Mutating a nanobody against ribosomal protein uS15

The target was small ribosomal subunit protein uS15 from Candidatus Magasanikbacteria.

Target sequence: MLDKDLKAKIIAKYKKHENDTGSSEVQIAILSEEIKQLTEHLKIHKKDNSSRRGLVRKVNERRHLLAFLRHEDQKSYLDLVTKLKLRRSAAELKKEKEDALLEEQANAEVEITEQAP

Starting nanobody, numbered sequentially along the chain: QVQLQESGGGLVQAGGSLRLSCAASGTISRHYAMGWYRQAPGKERELVAGIYSNGSTNYADSVKGRFTISRDNAKNTVYLQMNSLKPEDTAVYYCAVGRSGYIDDPSEVKYWGQGTQVTVSS

The two are predicted to dock like this:
């Protein structure tokens, strides 16, 4: 659980407008700090399985929110990932490359290269 | 296409209570916010309350402490409990769905309900 002062600083840094306490961007930023703190906690308290389950839940929630934000506002997603220095998985990078290729092909009148299934 | 169905409006005496409900049909992401706007005669539509996907809420100052917003994600339904009603609360109340954190901007609302009349007599 984040300290109240730290949570307020994160909200102030990532809010999208004056009264934003609940945008996907803010939620992702808060989760990222919580994940960081739980990760550090578990380095010391290696057998704390309750905190380990909590960490897994937060990582999964952040992943779902990132996917949602990417679909709703790709520019905001890319800016946020860069600002938070999030490492994207090879699968995520492959998916982004495939999506970019499909968009390029849809916009161009060029011969389509087929892939064998 | 999401359709929003409001219910629970009506005529009530000052000091009374009403509970508005809004059920969303169709597929709606759990990461959207839901909320309530109202429009009194001769006035602009204003946010009354919003509930974000993380559970945080945003209330207009004029209703804070009297109104409570809640949601049931399993039913895709948002509720507005309105207590200590005043004649100034008389308006058409609209359900709204939009991106979390942006529901307080009506231009960012993706789906509007048809509206339900709330009339508070003195």
């Amino acid at each position: 659980m984040l300290d109240k002062d730290l949570k307020a600083k994160i909200i102030a840094k990532y809010k999208k407008h004056e009264n934003d306490t609940g945008s996907s961007e803010v939620q992702i930023a808060i989760l990222s700090e919580e994940i960081k703190q739980l990760t550090e906690h578990l380095k010391i308290h290696k057998k704390d399985n309750s905190s380990r389950r909590g960490l897994v839940r937060k990582v999964n929630e952040r992943r779902h929110l990132l996917a949602f934000l990417r679909h709703e506002d790709q520019k905001s997603y890319l800016d946020l990932v860069t600002k938070l220095k999030l490492r994207r998985s090879a699968a995520e990078l492959k998916k982004e490359k495939e999506d970019a290729l499909l968009e390029e092909q849809a916009n161009a009148e060029v011969e389509i290269t087929e892939q064998a299934p | 296409q999401v359709q929003l169905q409001e219910s629970g409006g009506g005529l009530v005496q000052a000091g009374g209570s009403l509970r508005l409900s809004c059920a969303a049909s169709g597929t709606i992401s759990r990461h959207y916010a839901m909320g309530w706007y109202r429009q009194a005669p001769g006035k602009e539509r204003e946010l009354v309350a919003g509930i974000y996907s993380n559970g945080s809420t945003n209330y207009a100052d004029s209703v804070k402490g009297r109104f409570t917003i809640s949601r049931d994600n399993a039913k895709n339904t948002v509720y507005l409990q309105m207590n200590s009603l005043k004649p100034e609360d008389t308006a058409v109340y609209y359900c709204a769905v939009g991106r979390s954190g942006y529901i307080d901007d009506p231009s960012e609302v993706k789906y509007w309900g048809q509206g339900t009349q709330v009339t508070v007599s003195s």

All structures and binding effects described here were predicted by computation, and none was measured.

The first variant changed the nanobody's histidine 31 to asparagine, in CDR1, and was predicted to bind more weakly than the starting design. Neither could be placed reliably on the target, so contacts offered no explanation. The starting design remained the incumbent.

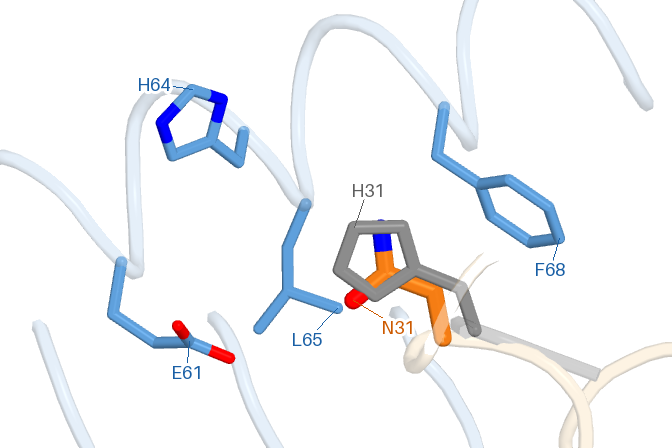
Histidine 31 (gray) to asparagine (orange), with target residues Glu61, His64, Leu65 and Phe68 in blue. Throughout, dashed lines are the polar contacts of just the one model drawn; the text follows the consensus of the predictions, so the two can differ.

Mutating tyrosine 102 to lysine, in CDR3, made the modelled interaction much stronger. A well-defined complex emerged, with Lys102 resting against the target's Lys16 and forming a salt bridge to its Glu25. That charge pairing probably helped anchor the loop, and this variant became the incumbent.

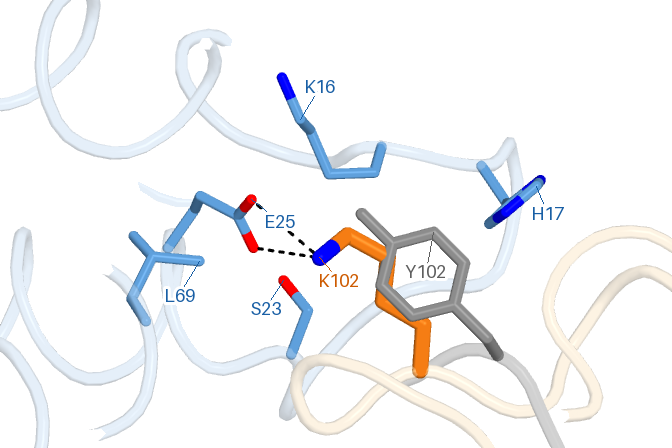
Tyrosine 102 to lysine, with target Lys16, His17, Ser23 and Glu25.

Serine 53 to alanine in CDR2, together with serine 100 to glycine in CDR3, was predicted to be beneficial. Position 53 gave up its hydrogen bond to target Gln27, while neighboring Asn54 gained one to the backbone of target Thr21. Gly100 preserved the backbone hydrogen bonds to target Ser24 and Glu72. Neither mutation could be credited alone, and both were carried forward.

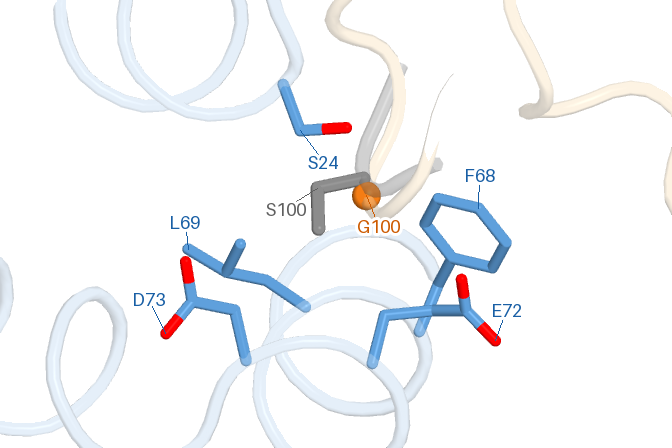
Serine 100 to glycine, with target Ser24, Phe68 and Glu72.

With serine 56 changed to asparagine in CDR2, the nanobody was predicted to bind more tightly. Serine already hydrogen bonded to target Thr21. Asparagine did too, but also bonded to that residue's backbone and nestled against it, suggesting that the longer amide suited this target loop. The mutation was kept.

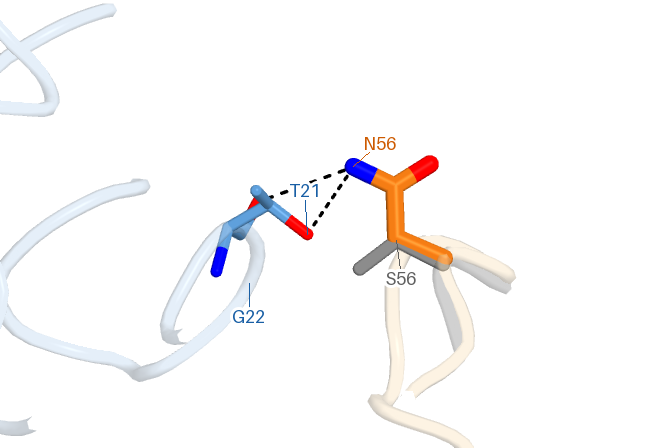
Serine 56 to asparagine, with target Thr21 and Gly22.

Combining alanine 53 to leucine with glycine 101 to leucine made the modelled interaction much weaker, and no dependable binding arrangement remained. Ala53 had only grazed target Gln27, and Gly101, in CDR3, had brushed target Gly22, Ser23, Ser24 and Phe68. One or both sites may have lacked room for leucine. The incumbent stood.

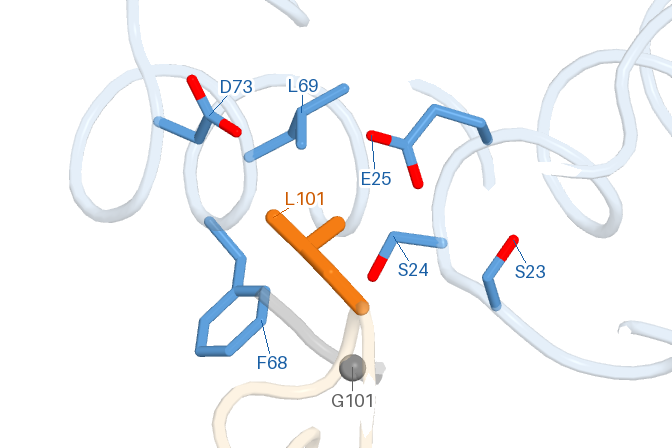
Glycine 101 to leucine, with target Ser23, Ser24, Glu25 and Phe68.

Tyrosine 32 to asparagine, in CDR1, was predicted to be neutral and was not adopted. Asparagine lost the ring's packing against target Glu72 but still hydrogen bonded to it and touched target Phe68, so an aromatic ring seemed dispensable here.

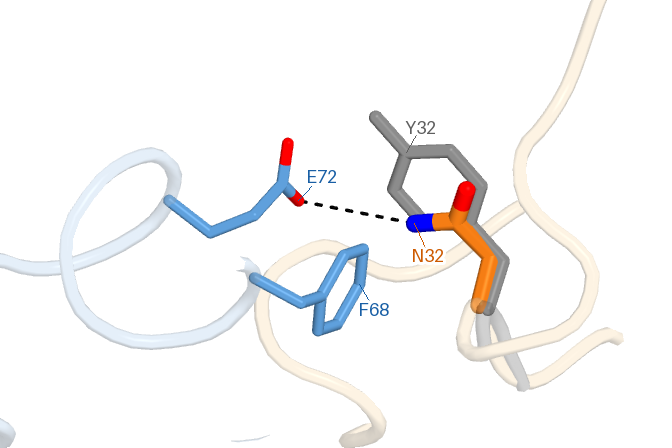
Tyrosine 32 to asparagine, with target Phe68 and Glu72.

A variant pairing histidine 31 to methionine with asparagine 56 to tyrosine was predicted to bind more weakly. Met31 added target His64 to the existing contacts with Leu65 and Phe68, although the nanobody's Ser29 lost touch with Phe68. Tyr56 still lay against target Thr21 but traded its hydrogen bonds there for one to target Lys7. Either mutation could have been responsible, and both were dropped.

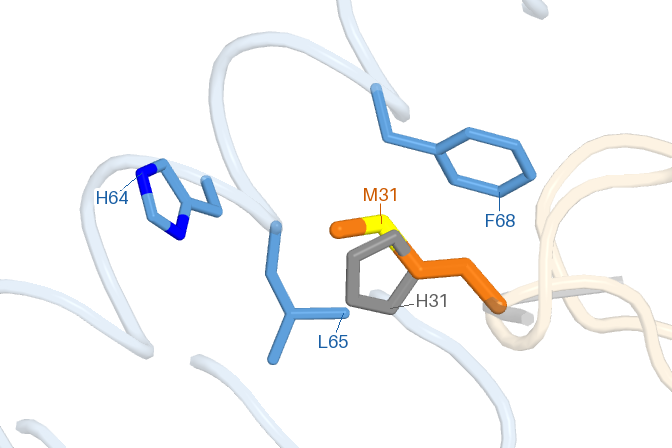
Histidine 31 to methionine, with target His64, Leu65 and Phe68.

Serine 29 to histidine in CDR1, made alongside glycine 100 to tyrosine, was predicted to be strongly deleterious. In the incumbent, Ser29 leaned on target Phe68 and the Gly100 backbone bonded to target Ser24 and Glu72. The variant had no reliable placement and was discarded. Crowding was plausible at either site.

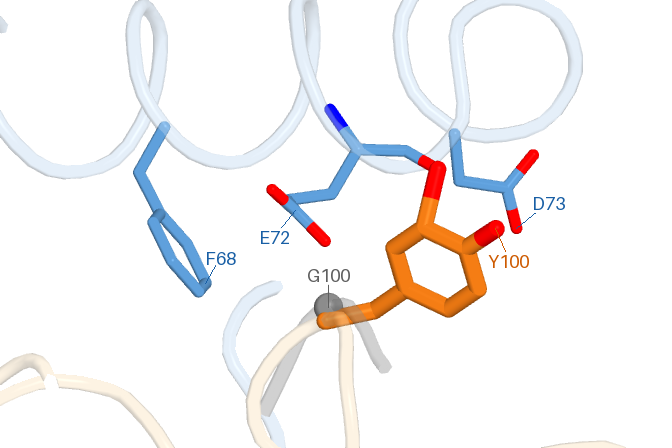
Glycine 100 to tyrosine, with target Phe68, Glu72 and Asp73.

Changing arginine 99 to leucine in CDR3 weakened the modelled interaction, so arginine stayed. Both side chains lay against target Glu72, while the nanobody's Lys102 gained a salt bridge to target Asp73 and lost contact with Ser23. Removing a positive charge beside an acidic patch may have been the cost.

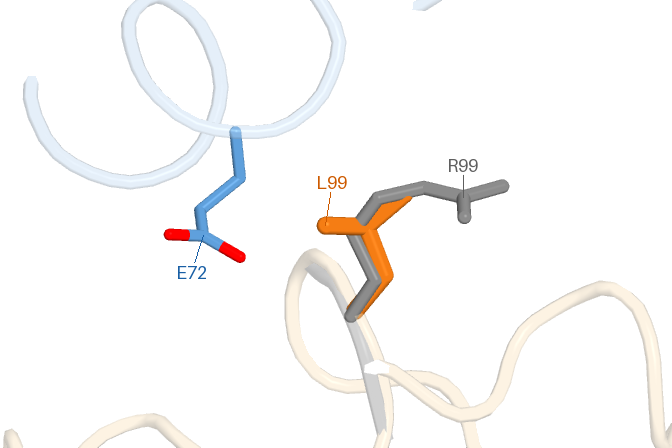
Arginine 99 to leucine, with target Glu72.

When tyrosine 52 in CDR2 was mutated to glutamine, the modelled interaction became much weaker. Tyrosine had rested on target Gly22, where the absence of a side chain can let a flat ring approach the backbone. Flexible, polar glutamine yielded no convincing complex and was rejected.

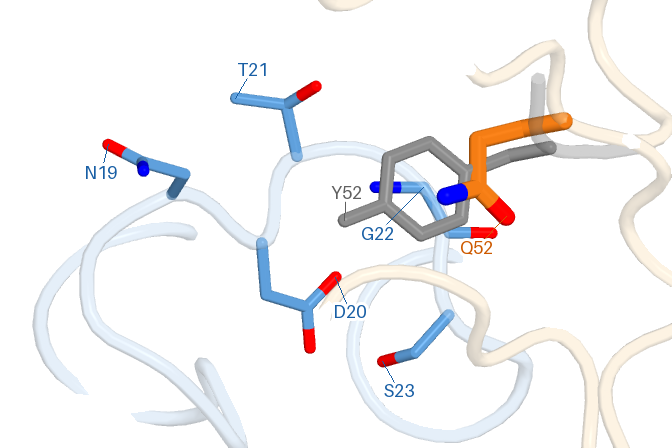
Tyrosine 52 to glutamine, with the target loop from Asn19 to Ser23.

Lysine 110 to methionine, in CDR3, was predicted to be deleterious and was set aside. A salt bridge to target Glu72 dwindled to a glancing contact, and the nanobody's Lys102 stopped packing against target Glu25. Methionine is similar in size but uncharged, which suggested that the charge mattered.

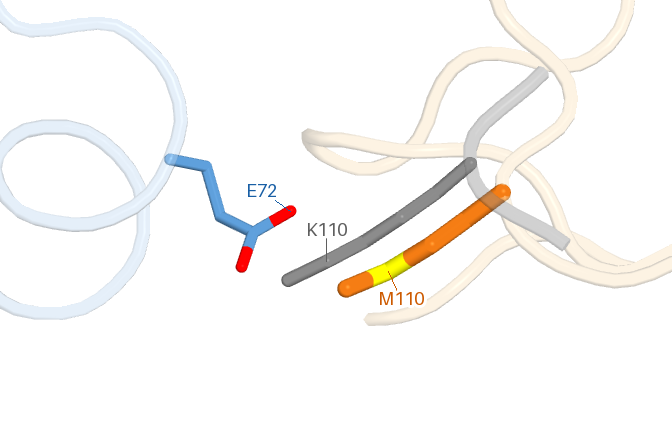
Lysine 110 to methionine, with target Glu72.

Together, asparagine 54 to glycine and glycine 100 to alanine greatly weakened the modelled interaction. Position 54 lost its bond to the backbone of target Thr21 and most of its contact with Gln27, and the nanobody's Lys102 lost its packing on target Glu25. Ala100 kept the backbone bonds and added one to the main chain of target Ser24. The nanobody's Arg99 and Asp105 also gained contacts, with target Glu72 and His17 respectively, but the incumbent held.

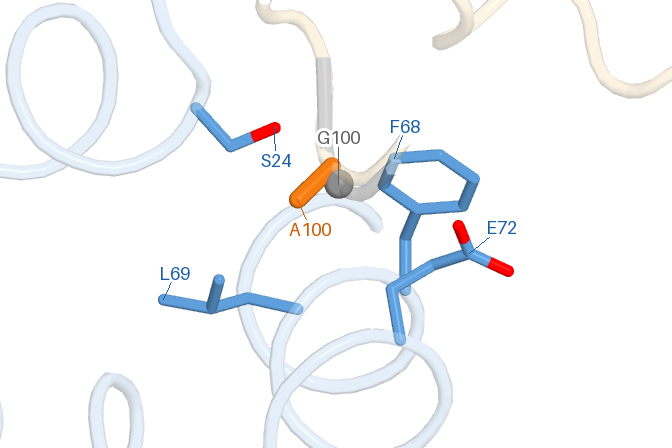
Glycine 100 to alanine, with target Ser24, Phe68, Leu69 and Glu72.

The tyrosine 32 to lysine variant was predicted to bind more weakly and was not kept. Lysine maintained contact with target Phe68 and replaced tyrosine's packing and hydrogen bond at target Glu72 with a salt bridge. These contacts did not readily explain the decline.

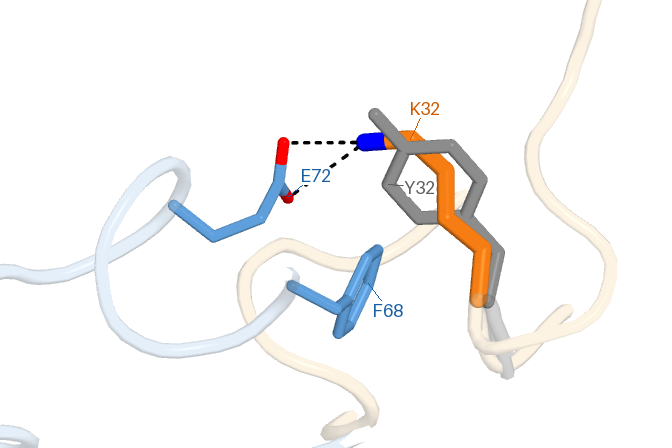
Tyrosine 32 to lysine, with target Phe68 and Glu72.

Mutating serine 29 to alanine left predicted binding about the same, and serine was retained. Both residues sat against target Phe68, and the nanobody's His31 picked up a contact with target His64. The hydroxyl appeared to contribute little.

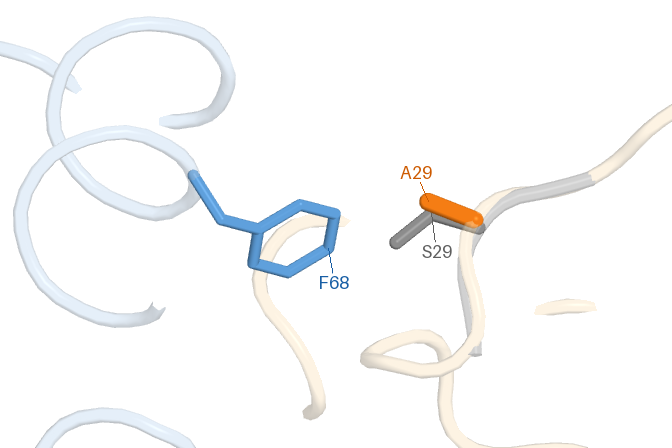
Serine 29 to alanine, with target Phe68 and the earlier nanobody overlaid on the new pose.

Tyrosine 52 to phenylalanine made the modelled interaction weaker. Without its hydroxyl, the ring touched target Asp20 and Ser23 as well as Gly22. The nanobody's Asn58 engaged target Asn19, and its Arg99 formed a salt bridge with target Glu25. However, Gly100 lost its backbone bonds to target Ser24 and Glu72, and Lys102 left target Lys16. Those CDR3 losses may have outweighed the gains, and tyrosine stayed.

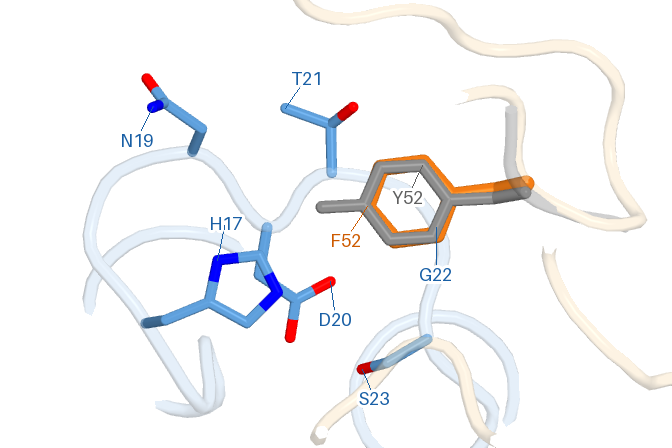
Tyrosine 52 to phenylalanine, with target Asn19, Asp20, Gly22 and Ser23.

On its own, asparagine 54 to glycine was predicted to be strongly deleterious and was rejected. Glycine lost the bond to the target's Thr21 backbone and only skimmed its Gln27, while the nanobody's Asn56 also lost a hydrogen bond to Thr21. This mutation could therefore have accounted for the earlier result with Ala100.

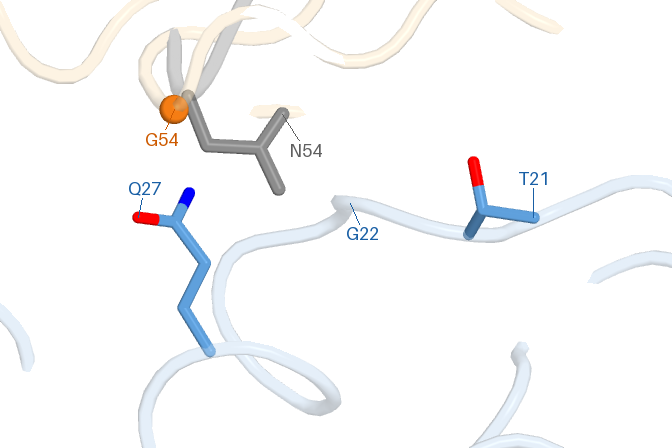
Asparagine 54 to glycine, with target Thr21, Gly22 and Gln27.

With glycine 101 changed to asparagine, the nanobody was predicted to bind much more weakly. Glycine's light contacts with target Phe68 and the Gly22 to Ser24 stretch gave way to an uncertain placement. As with the variant carrying leucine here, tight space or a need for glycine's backbone flexibility was a plausible cause. Glycine was retained.

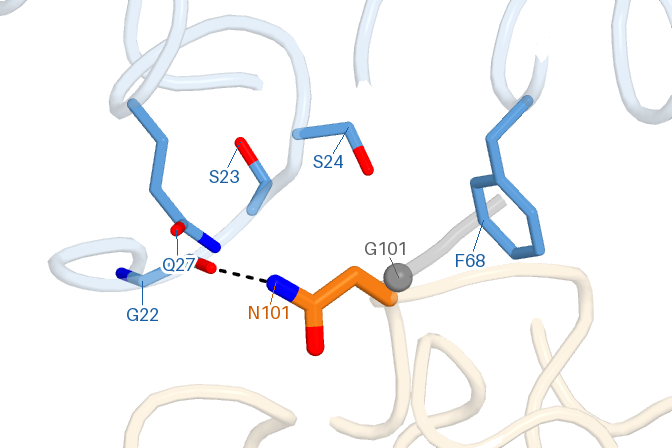
Glycine 101 to asparagine, with target Gly22, Ser23, Ser24, Gln27 and Phe68.

Changing tyrosine 52 to leucine made the modelled interaction far weaker, leaving the incumbent in place. Where tyrosine had covered target Gly22, leucine gave no trustworthy complex. Alongside glutamine and phenylalanine, this suggested that the site favored an aromatic ring over mere hydrophobicity, preferably with a hydroxyl.

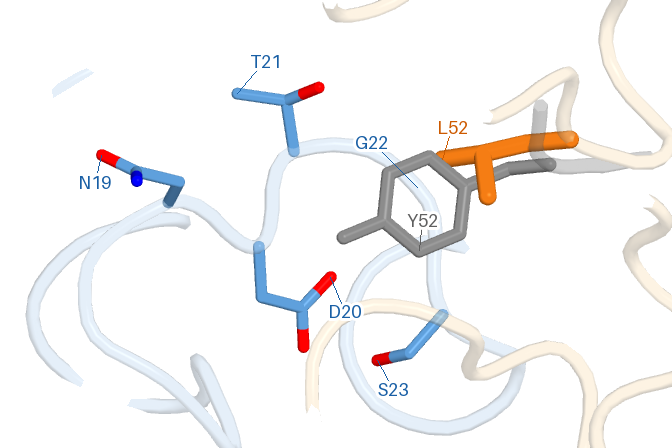
Tyrosine 52 to leucine, with target residues Asn19 through Ser23.

The best design overall carried serine 53 to alanine, serine 56 to asparagine, serine 100 to glycine and tyrosine 102 to lysine. It had a confidently modelled interface and was predicted to bind much more tightly than the start.

Final sequence: QVQLQESGGGLVQAGGSLRLSCAASGTISRHYAMGWYRQAPGKERELVAGIYANGNTNYADSVKGRFTISRDNAKNTVYLQMNSLKPEDTAVYYCAVGRGGKIDDPSEVKYWGQGTQVTVSS

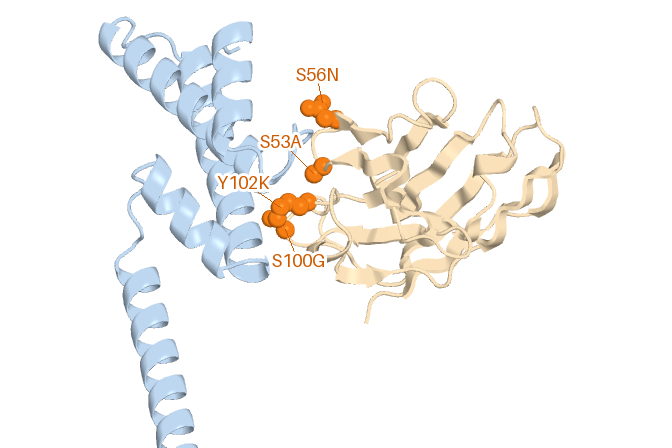
The final complex, with the target pale blue, the nanobody pale orange and side chains differing from the start as orange spheres.

Against this target, the predictions favored a CDR3 with well-placed positive charges: Lys102 at target Glu25, and Arg99 and Lys110 at target Glu72. They also favored glycines at 100 and 101, with the backbone of 100 bonding to target Ser24 and Glu72. The nanobody's Asp104 and Glu108 contacted target His17, with Asp104 near the like charge of target Asp20, but neither position was varied.

In CDR2, the predictions favored tyrosine at 52 over target Gly22, and asparagines at 54 and 56 hydrogen bonding to target Thr21. CDR1 covered target Leu65 and Phe68, with histidine preferred among the residues tried at 31, a small side chain sufficing at 29, and an uncharged hydrogen bond donor suiting 32. The changes they disfavored most were losing the ring at 52, stripping the side chain from 54, and adding bulk at 101 or jointly at 29 and 100. Extra charge was no general remedy: lysine at 32 formed a salt bridge and still weakened predicted binding.